# Side-chain swaps in a minibinder against SgcB

An isoleucine on a surface loop is the landmark of this site on SgcB, a putative phosphotransferase enzyme IIB component from Escherichia coli. Side chains from helices 2 and 3 of an 86-residue minibinder gather around it. The structures described here are computed, and every effect on binding reflects how a structure prediction model rates the interface, not a measurement.

Target sequence: MKKILVACGTGMSTSTMIAHKLQEFLTEQGISATTAQCCLNEIPLNCNGMDLIVTSMRTNSDYGIPTLNGAALLTGINDDALKQQIKALLTQ

Starting binder sequence: SKHILRASIRELRRALRAAQRDPDSEEVYQMLKRVLRKQARIIKRNKAAFDAPANRELSDEVKDLIVKLHEHVDGYEARQAAAANN

Folding the sequences together gives this model.
């Protein structure tokens, strides 16, 4: 089972929307995964044991875990490319 | 096809400026939600244009603006929830 940390900058509503879209896609692909949510500044406290970090915005920080900008899941723009990238990372 | 993306950018920029000017206005908050719903519909109906590699720079700006508007919506809701608890 894969573990994904979804992080956003202020409230949790945006990360909840991203987590929902992500889980919907992974279920469609037959990938067993769980999501956890936190604020961006809490990633260092919450990232241990995670297979992937998905953020609501661009970040330049290196957490030692694959990190992707998840804005495409929120906006629906270029979301196919992001979804394939996530699938590749989780099935390697 | 760039006309659609530029129109979206203009509307999103106008909405963002309103949110920055009046971050605690209920009227602005409701307008942001309407703009975000409208833009989601436009993007869905015009996905080929928004996803086209030739339009990447413009579509990246649209994405950045939508994320910023969502952050203002989330911030307003969080501040309203905090005020209700005090």
């Amino acid at each position: 089972m894969k573990k994904i940390l979804v992080a956003c900058g202020t409230g949790m509503s945006t990360s909840t929307m991203i987590a929902h879209k992500l889980q919907e896609f992974l279920t469609e692909q037959g990938i067993s995964a769980t999501t956890a949510q936190c604020c961006l500044n809490e990633i260092p406290l919450n990232c241990n044991g995670m297979d992937l970090i998905v953020t609501s915005m661009r970040t330049n920080s290196d957490y030692g875990i694959p990190t992707l900008n998840g804005a495409a899941l929120l906006t629906g723009i270029n979301d196919d490319a992001l979804k394939q990238q996530i699938k590749a990372l989780l099935t390697q | 096809s760039k006309h659609i993306l530029r129109a979206s950018i203009r509307e999103l920029r106008r909405a963002l400026r309103a949110a920055q000017r009046d971050p605690d206005s209920e009227e602005v908050y409701q307008m942001l939600k309407r703009v975000l719903r409208k833009q989601a519909r436009i993007i869905k109906r015009n996905k080929a244009a928004f996803d086209a590699p030739a339009n990447r720079e413009l579509s990246d700006e649209v994405k950045d603006l939508i994320v910023k508007l969502h952050e203002h919506v989330d911030g307003y809701e969080a501040r309203q929830a905090a005020a209700a608890n005090n």

Each design modifies the current lead, initially the starting binder, and all swaps are in the binder.

## 1. V67G

V67, on helix 3, rests against target A71. Swapping it for glycine is predicted to be neutral, and the current lead stands. G67 has no lasting contact, but binder E77 gains a hydrogen bond to target S13, which may offset the lost packing.

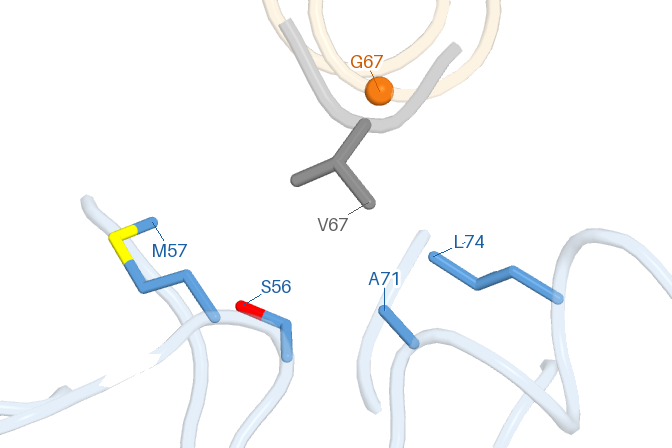
V67G near target S56, M57, A71 and L74, with the old side chain in gray, the new in orange and target residues in blue. Only one of the repeated predictions is pictured each time, with dashes for its possible hydrogen bonds; the text follows the consensus of the predictions, so the two can differ.

## 2. K33Q and S59G

K33 on helix 2 makes no persistent target contact, while S59 on helix 3 grazes target I77 and N78. The pair gives a predicted gain and becomes the current lead. Q33 stays off the target and G59 brushes only I77, so the contacts neither explain the gain nor assign it to one swap.

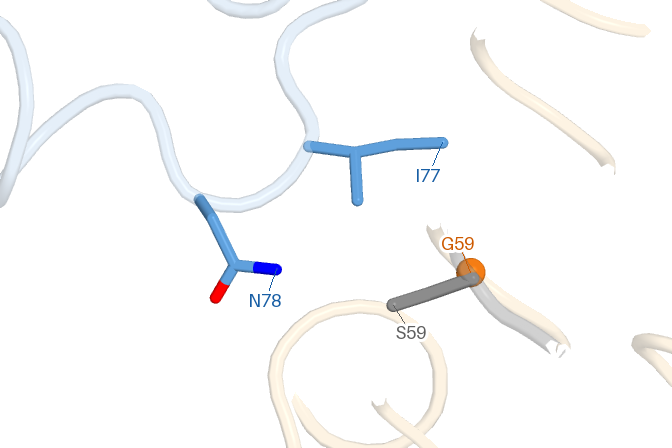
S59G beside target I77 and N78.

## 3. H70M

H70, on helix 3, lies against target M17 and L74. With methionine here, the design is inferior by the score and is dropped. M70 keeps L74 but loses M17, a loss that may outweigh the binder's new contacts with target G76 and T10.

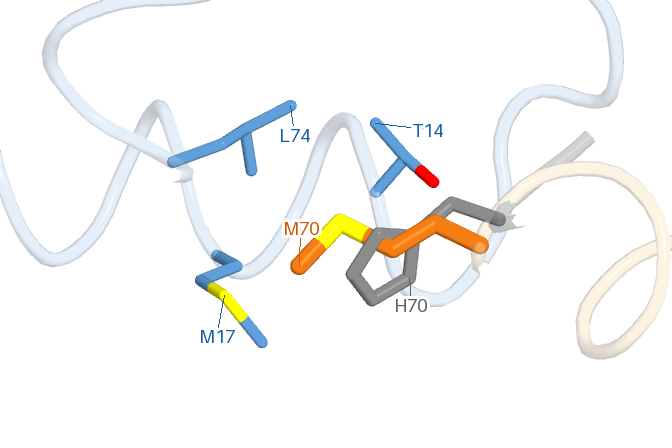
H70M with target T14, M17 and L74.

## 4. E71N

E71, on helix 3, hydrogen-bonds to the backbone of target G9 and T10 and leans on M57. Asparagine is predicted to destabilize the complex, so glutamate stays. N71 loses both bonds and only skims M57, while binder D74 loses its bond to the target T14 backbone. The shorter, uncharged side chain probably cannot engage the loop as glutamate does.

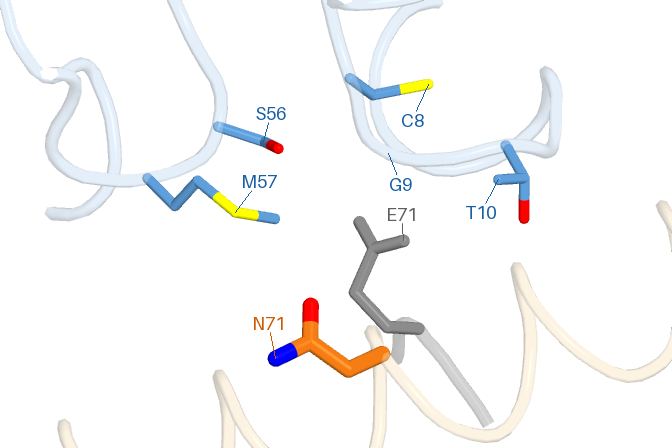
E71N among target C8, G9, T10, S56 and M57.

## 5. Q39Y, F50L and H70M

On helix 2, Q39 has no regular target partner and F50 presses on target I77; H70 meets target M17 and L74. The combination brings a predicted loss and is set aside. Y39 finds no partner, L50 retains I77, and M70 again gives up M17. Binder K63 also shifts from target I77 toward A71 and A72. H70M could account for the loss, leaving the other swaps' effects unclear.

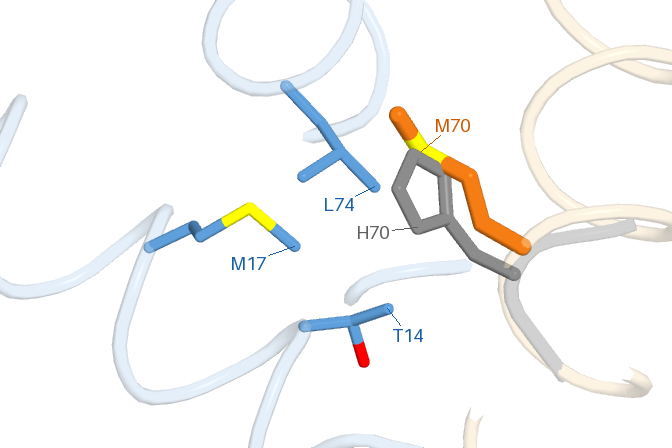
H70M alongside target T14, M17 and L74.

## 6. F50L and E71M

F50 covers target I77, and E71 links the target's G9–T10 backbone with M57. Replacing both is predicted to be strongly deleterious, and neither swap is kept. L50 still reaches I77, but M71 holds no stable contact, and binder H70 loses target L74. Losing glutamate's hydrogen bonds is a plausible cause, though the smaller side chain at 50 may contribute.

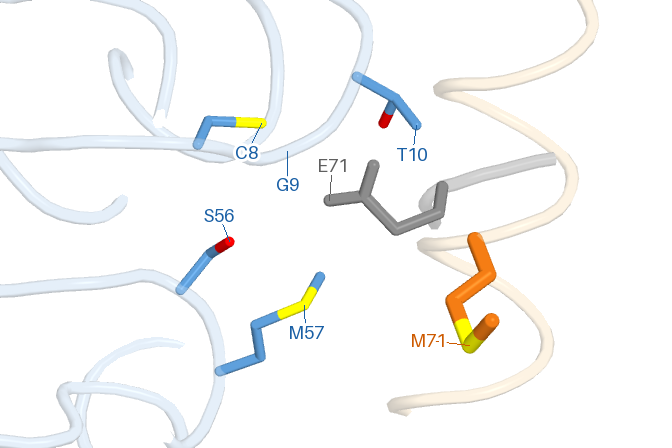
E71M with target C8, G9, T10, S56 and M57.

## 7. E27A, I43V and G59S

E27 on helix 2 has no consistent contact, I43 on the same helix sits against target I77, and G59 lightly touches that isoleucine. These swaps are expected to hurt and are not adopted. A27 remains unengaged, V43 still meets I77, and S59 brushes I77 and N78. Valine may cover the isoleucine less fully, or serine may undo the gain of design 2; this design cannot separate the two.

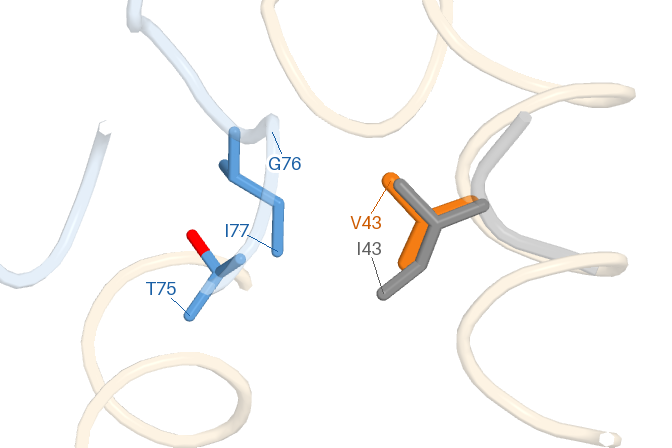
I43V beside target T75, G76 and I77.

## 8. G59A, K63Q and H70M

Along helix 3, G59 grazes target I77, K63 lies across T75 and I77, and H70 contacts M17 and L74. The new design is superior by the score, and all three swaps enter the current lead.

A59 still only grazes I77. Q63 nestles against target A71 and T75, hydrogen-bonding to T75 and the A72 backbone. M70 touches target T14 and L74, and binder E71 adds a hydrogen bond to T14. Since H70M alone gives a predicted loss, the glutamine amide, which can both donate and accept hydrogen bonds, is a plausible contributor, but it is not isolated here.

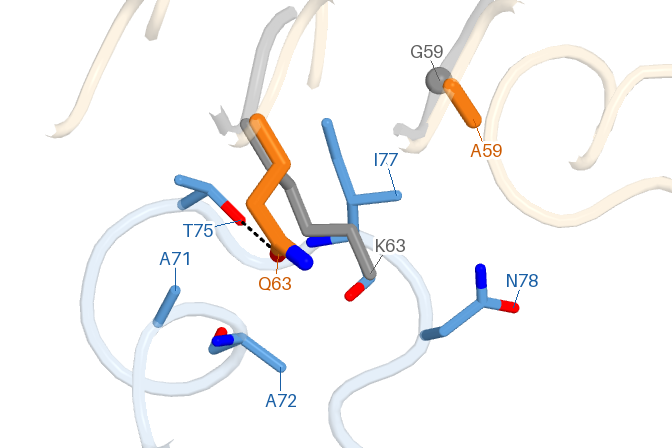
K63Q and G59A with target A71, A72, T75, I77 and N78.

## 9. D51L and D74T

D51 on helix 2 contacts target N78 and hydrogen-bonds to its backbone, close to the like charge of target D79. Binder D74 on helix 3 meets target G11 and S13 and bonds to the T14 backbone. The predicted loss is large, and both aspartates stay.

L51 still touches N78 but loses the bond, and binder K47 loses its salt bridge to target D79 and its bond to the G76 backbone. T74 keeps S13 and bonds to target T10 instead of T14. Disrupting polar contacts at both ends of the interface probably outweighs any relief of charge repulsion.

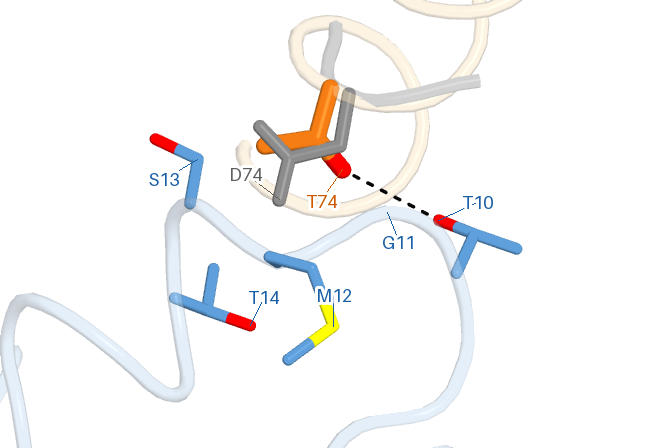
D74T beside target T10, G11, M12, S13 and T14.

## 10. D64E, E71M and V73K

On helix 3, D64 forms a salt bridge with target R58, and V73 has no settled contact. E71 bonds to target G9, T10, T14 and S56 and rests on M57. Together the swaps are predicted to be neutral, leaving the current lead in place.

E64 preserves the salt bridge, M71 keeps only M57, and K73 just reaches target S13. The contacts do not explain why losing so much hydrogen bonding is tolerated, although M71 retains packing that it lacks in design 6.

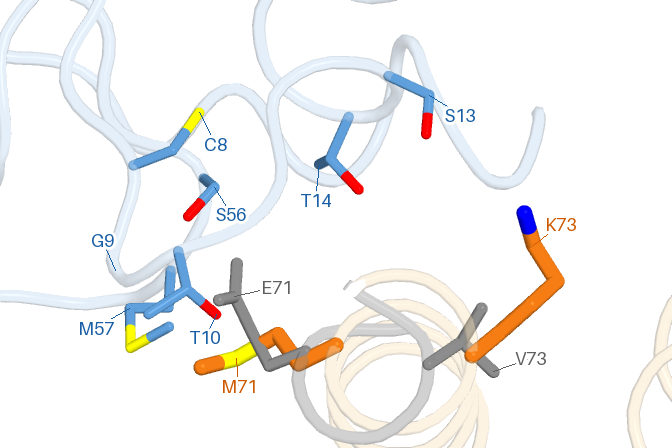
E71M and V73K with target C8, G9, T10, S13, T14, S56 and M57.

## 11. I66D

I66, on helix 3, sits against target T75. Aspartate is expected to help slightly, and this design becomes the current lead. D66 keeps the T75 contact. Elsewhere, binder D74 gains a bond to the target M12 backbone, while M70 loses target T14 and E71 loses its bond to target T10. The small gain may reflect a subtle repositioning of the helix.

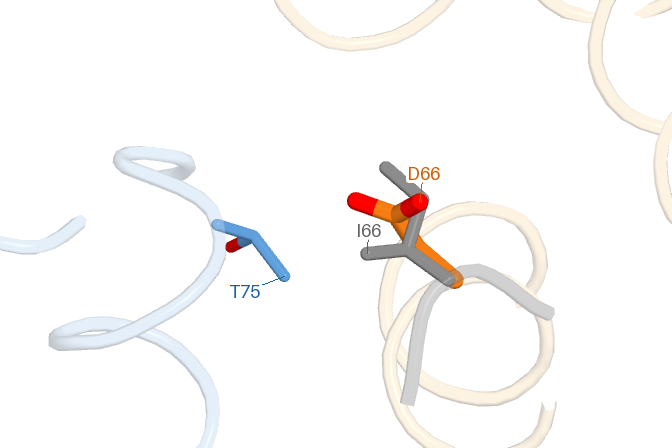
I66D next to target T75.

## 12. Q63S and M70H

In the current lead, Q63 fits against target A71, A72 and T75 and hydrogen-bonds to T75, while M70 touches target L74. The double swap is predicted to be deleterious and is discarded. H70 recovers target M17, but S63 makes only glancing contact with A71, T75 and I77, and binder D64 loses its salt bridge. Serine seems too short to replace glutamine.

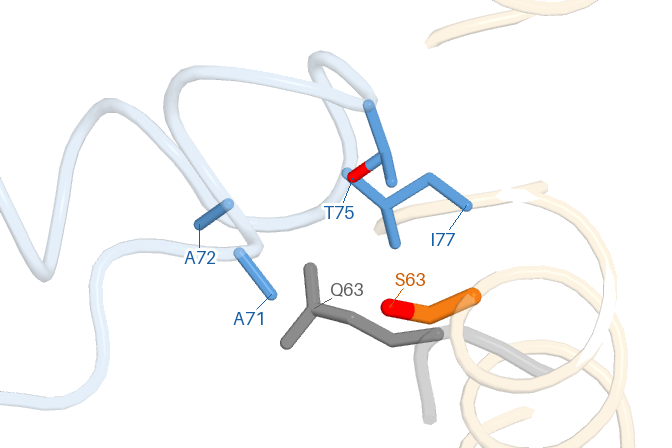
Q63S with target A71, A72, T75 and I77.

## 13. Q63S and D66I

Q63 and D66 both contact target T75, and Q63 also reaches A71 and A72. This design is far inferior by the score, so the current lead holds. I66 keeps T75, whereas S63 again loses the hydrogen bond and close packing. Binder E71 trades target G9, S56 and M57 for bonds to T10. Because position 66 alone has only a slight effect, serine probably drives the loss, perhaps compounded by isoleucine.

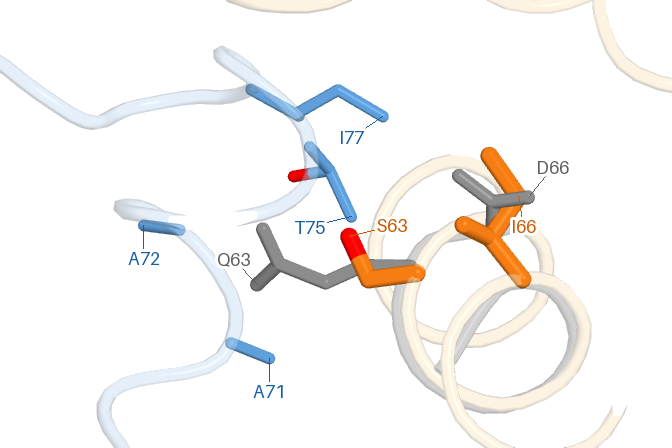
Q63S and D66I near target A71, A72, T75 and I77.

## 14. Q63M

Only Q63 changes, the residue that spans target A71, A72 and T75 and bonds to T75. Methionine is predicted to destabilize the complex and is not retained. M63 touches the same residues without the hydrogen bond, suggesting that glutamine's polar tip matters as well as its length.

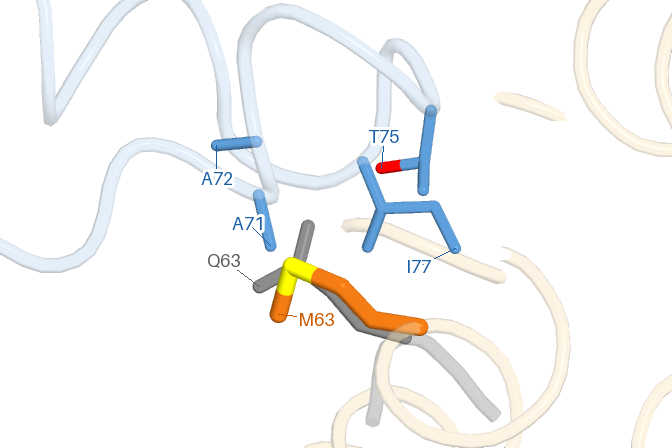
Q63M against target A71, A72, T75 and I77.

## 15. D64Q

D64 pairs with the positive charge of target R58. Glutamine leaves predicted binding about unchanged, and the swap is not carried forward. Q64 has no lasting contact, while binder D74 gains a hydrogen bond to target T14. The salt bridge may contribute little, or the new bond may compensate.

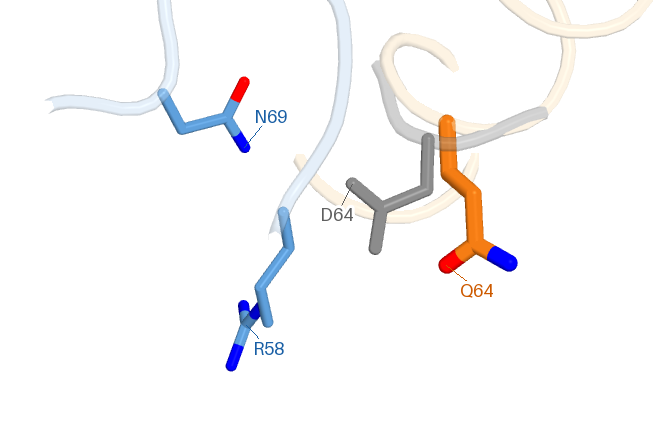
D64Q with target R58 and N69.

## The resulting binder

Design 11 is the best overall and is far superior to the start by the score, with a confidently predicted interface. It carries K33Q, S59A, K63Q, I66D and H70M.

Final binder sequence: SKHILRASIRELRRALRAAQRDPDSEEVYQMLQRVLRKQARIIKRNKAAFDAPANRELADEVQDLDVKLMEHVDGYEARQAAAANN

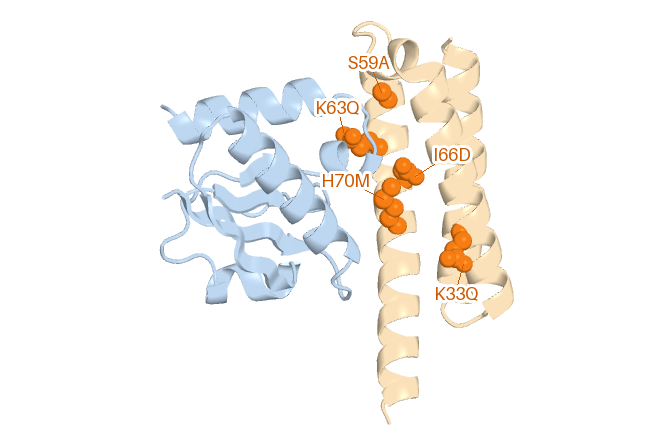
The whole final complex, with the target in pale blue, the binder in pale orange and side chains that differ from the start as orange spheres.

## What SgcB wants from a binder

The predictions favor a hydrophobic cluster of binder I43, F50 and V62 around target I77, with binder K47 and D51 hydrogen-bonding to the neighboring backbone. Designs with smaller side chains at 43 or 50 fare worse, though each includes other swaps. At binder position 63, glutamine is favored, apparently because it both reaches target A71 and A72 and bonds to T75.

Facing the target's G9–T14 segment, the predictions favor binder E71 and D74, whose carboxylates suit backbone amides and hydroxyl groups. Methionine at 71 is tolerated in only one of two combinations. Binder position 70 covers target L74 with either histidine or methionine, and histidine is preferred in the only direct comparison. Glycine or alanine at 59 accompanies predicted gains, aspartate at 66 offers a slight edge, and V67 and the D64 salt bridge each appear dispensable.

The predictions argue against serine or methionine at binder position 63, asparagine at 71, and replacing D51 and D74 together.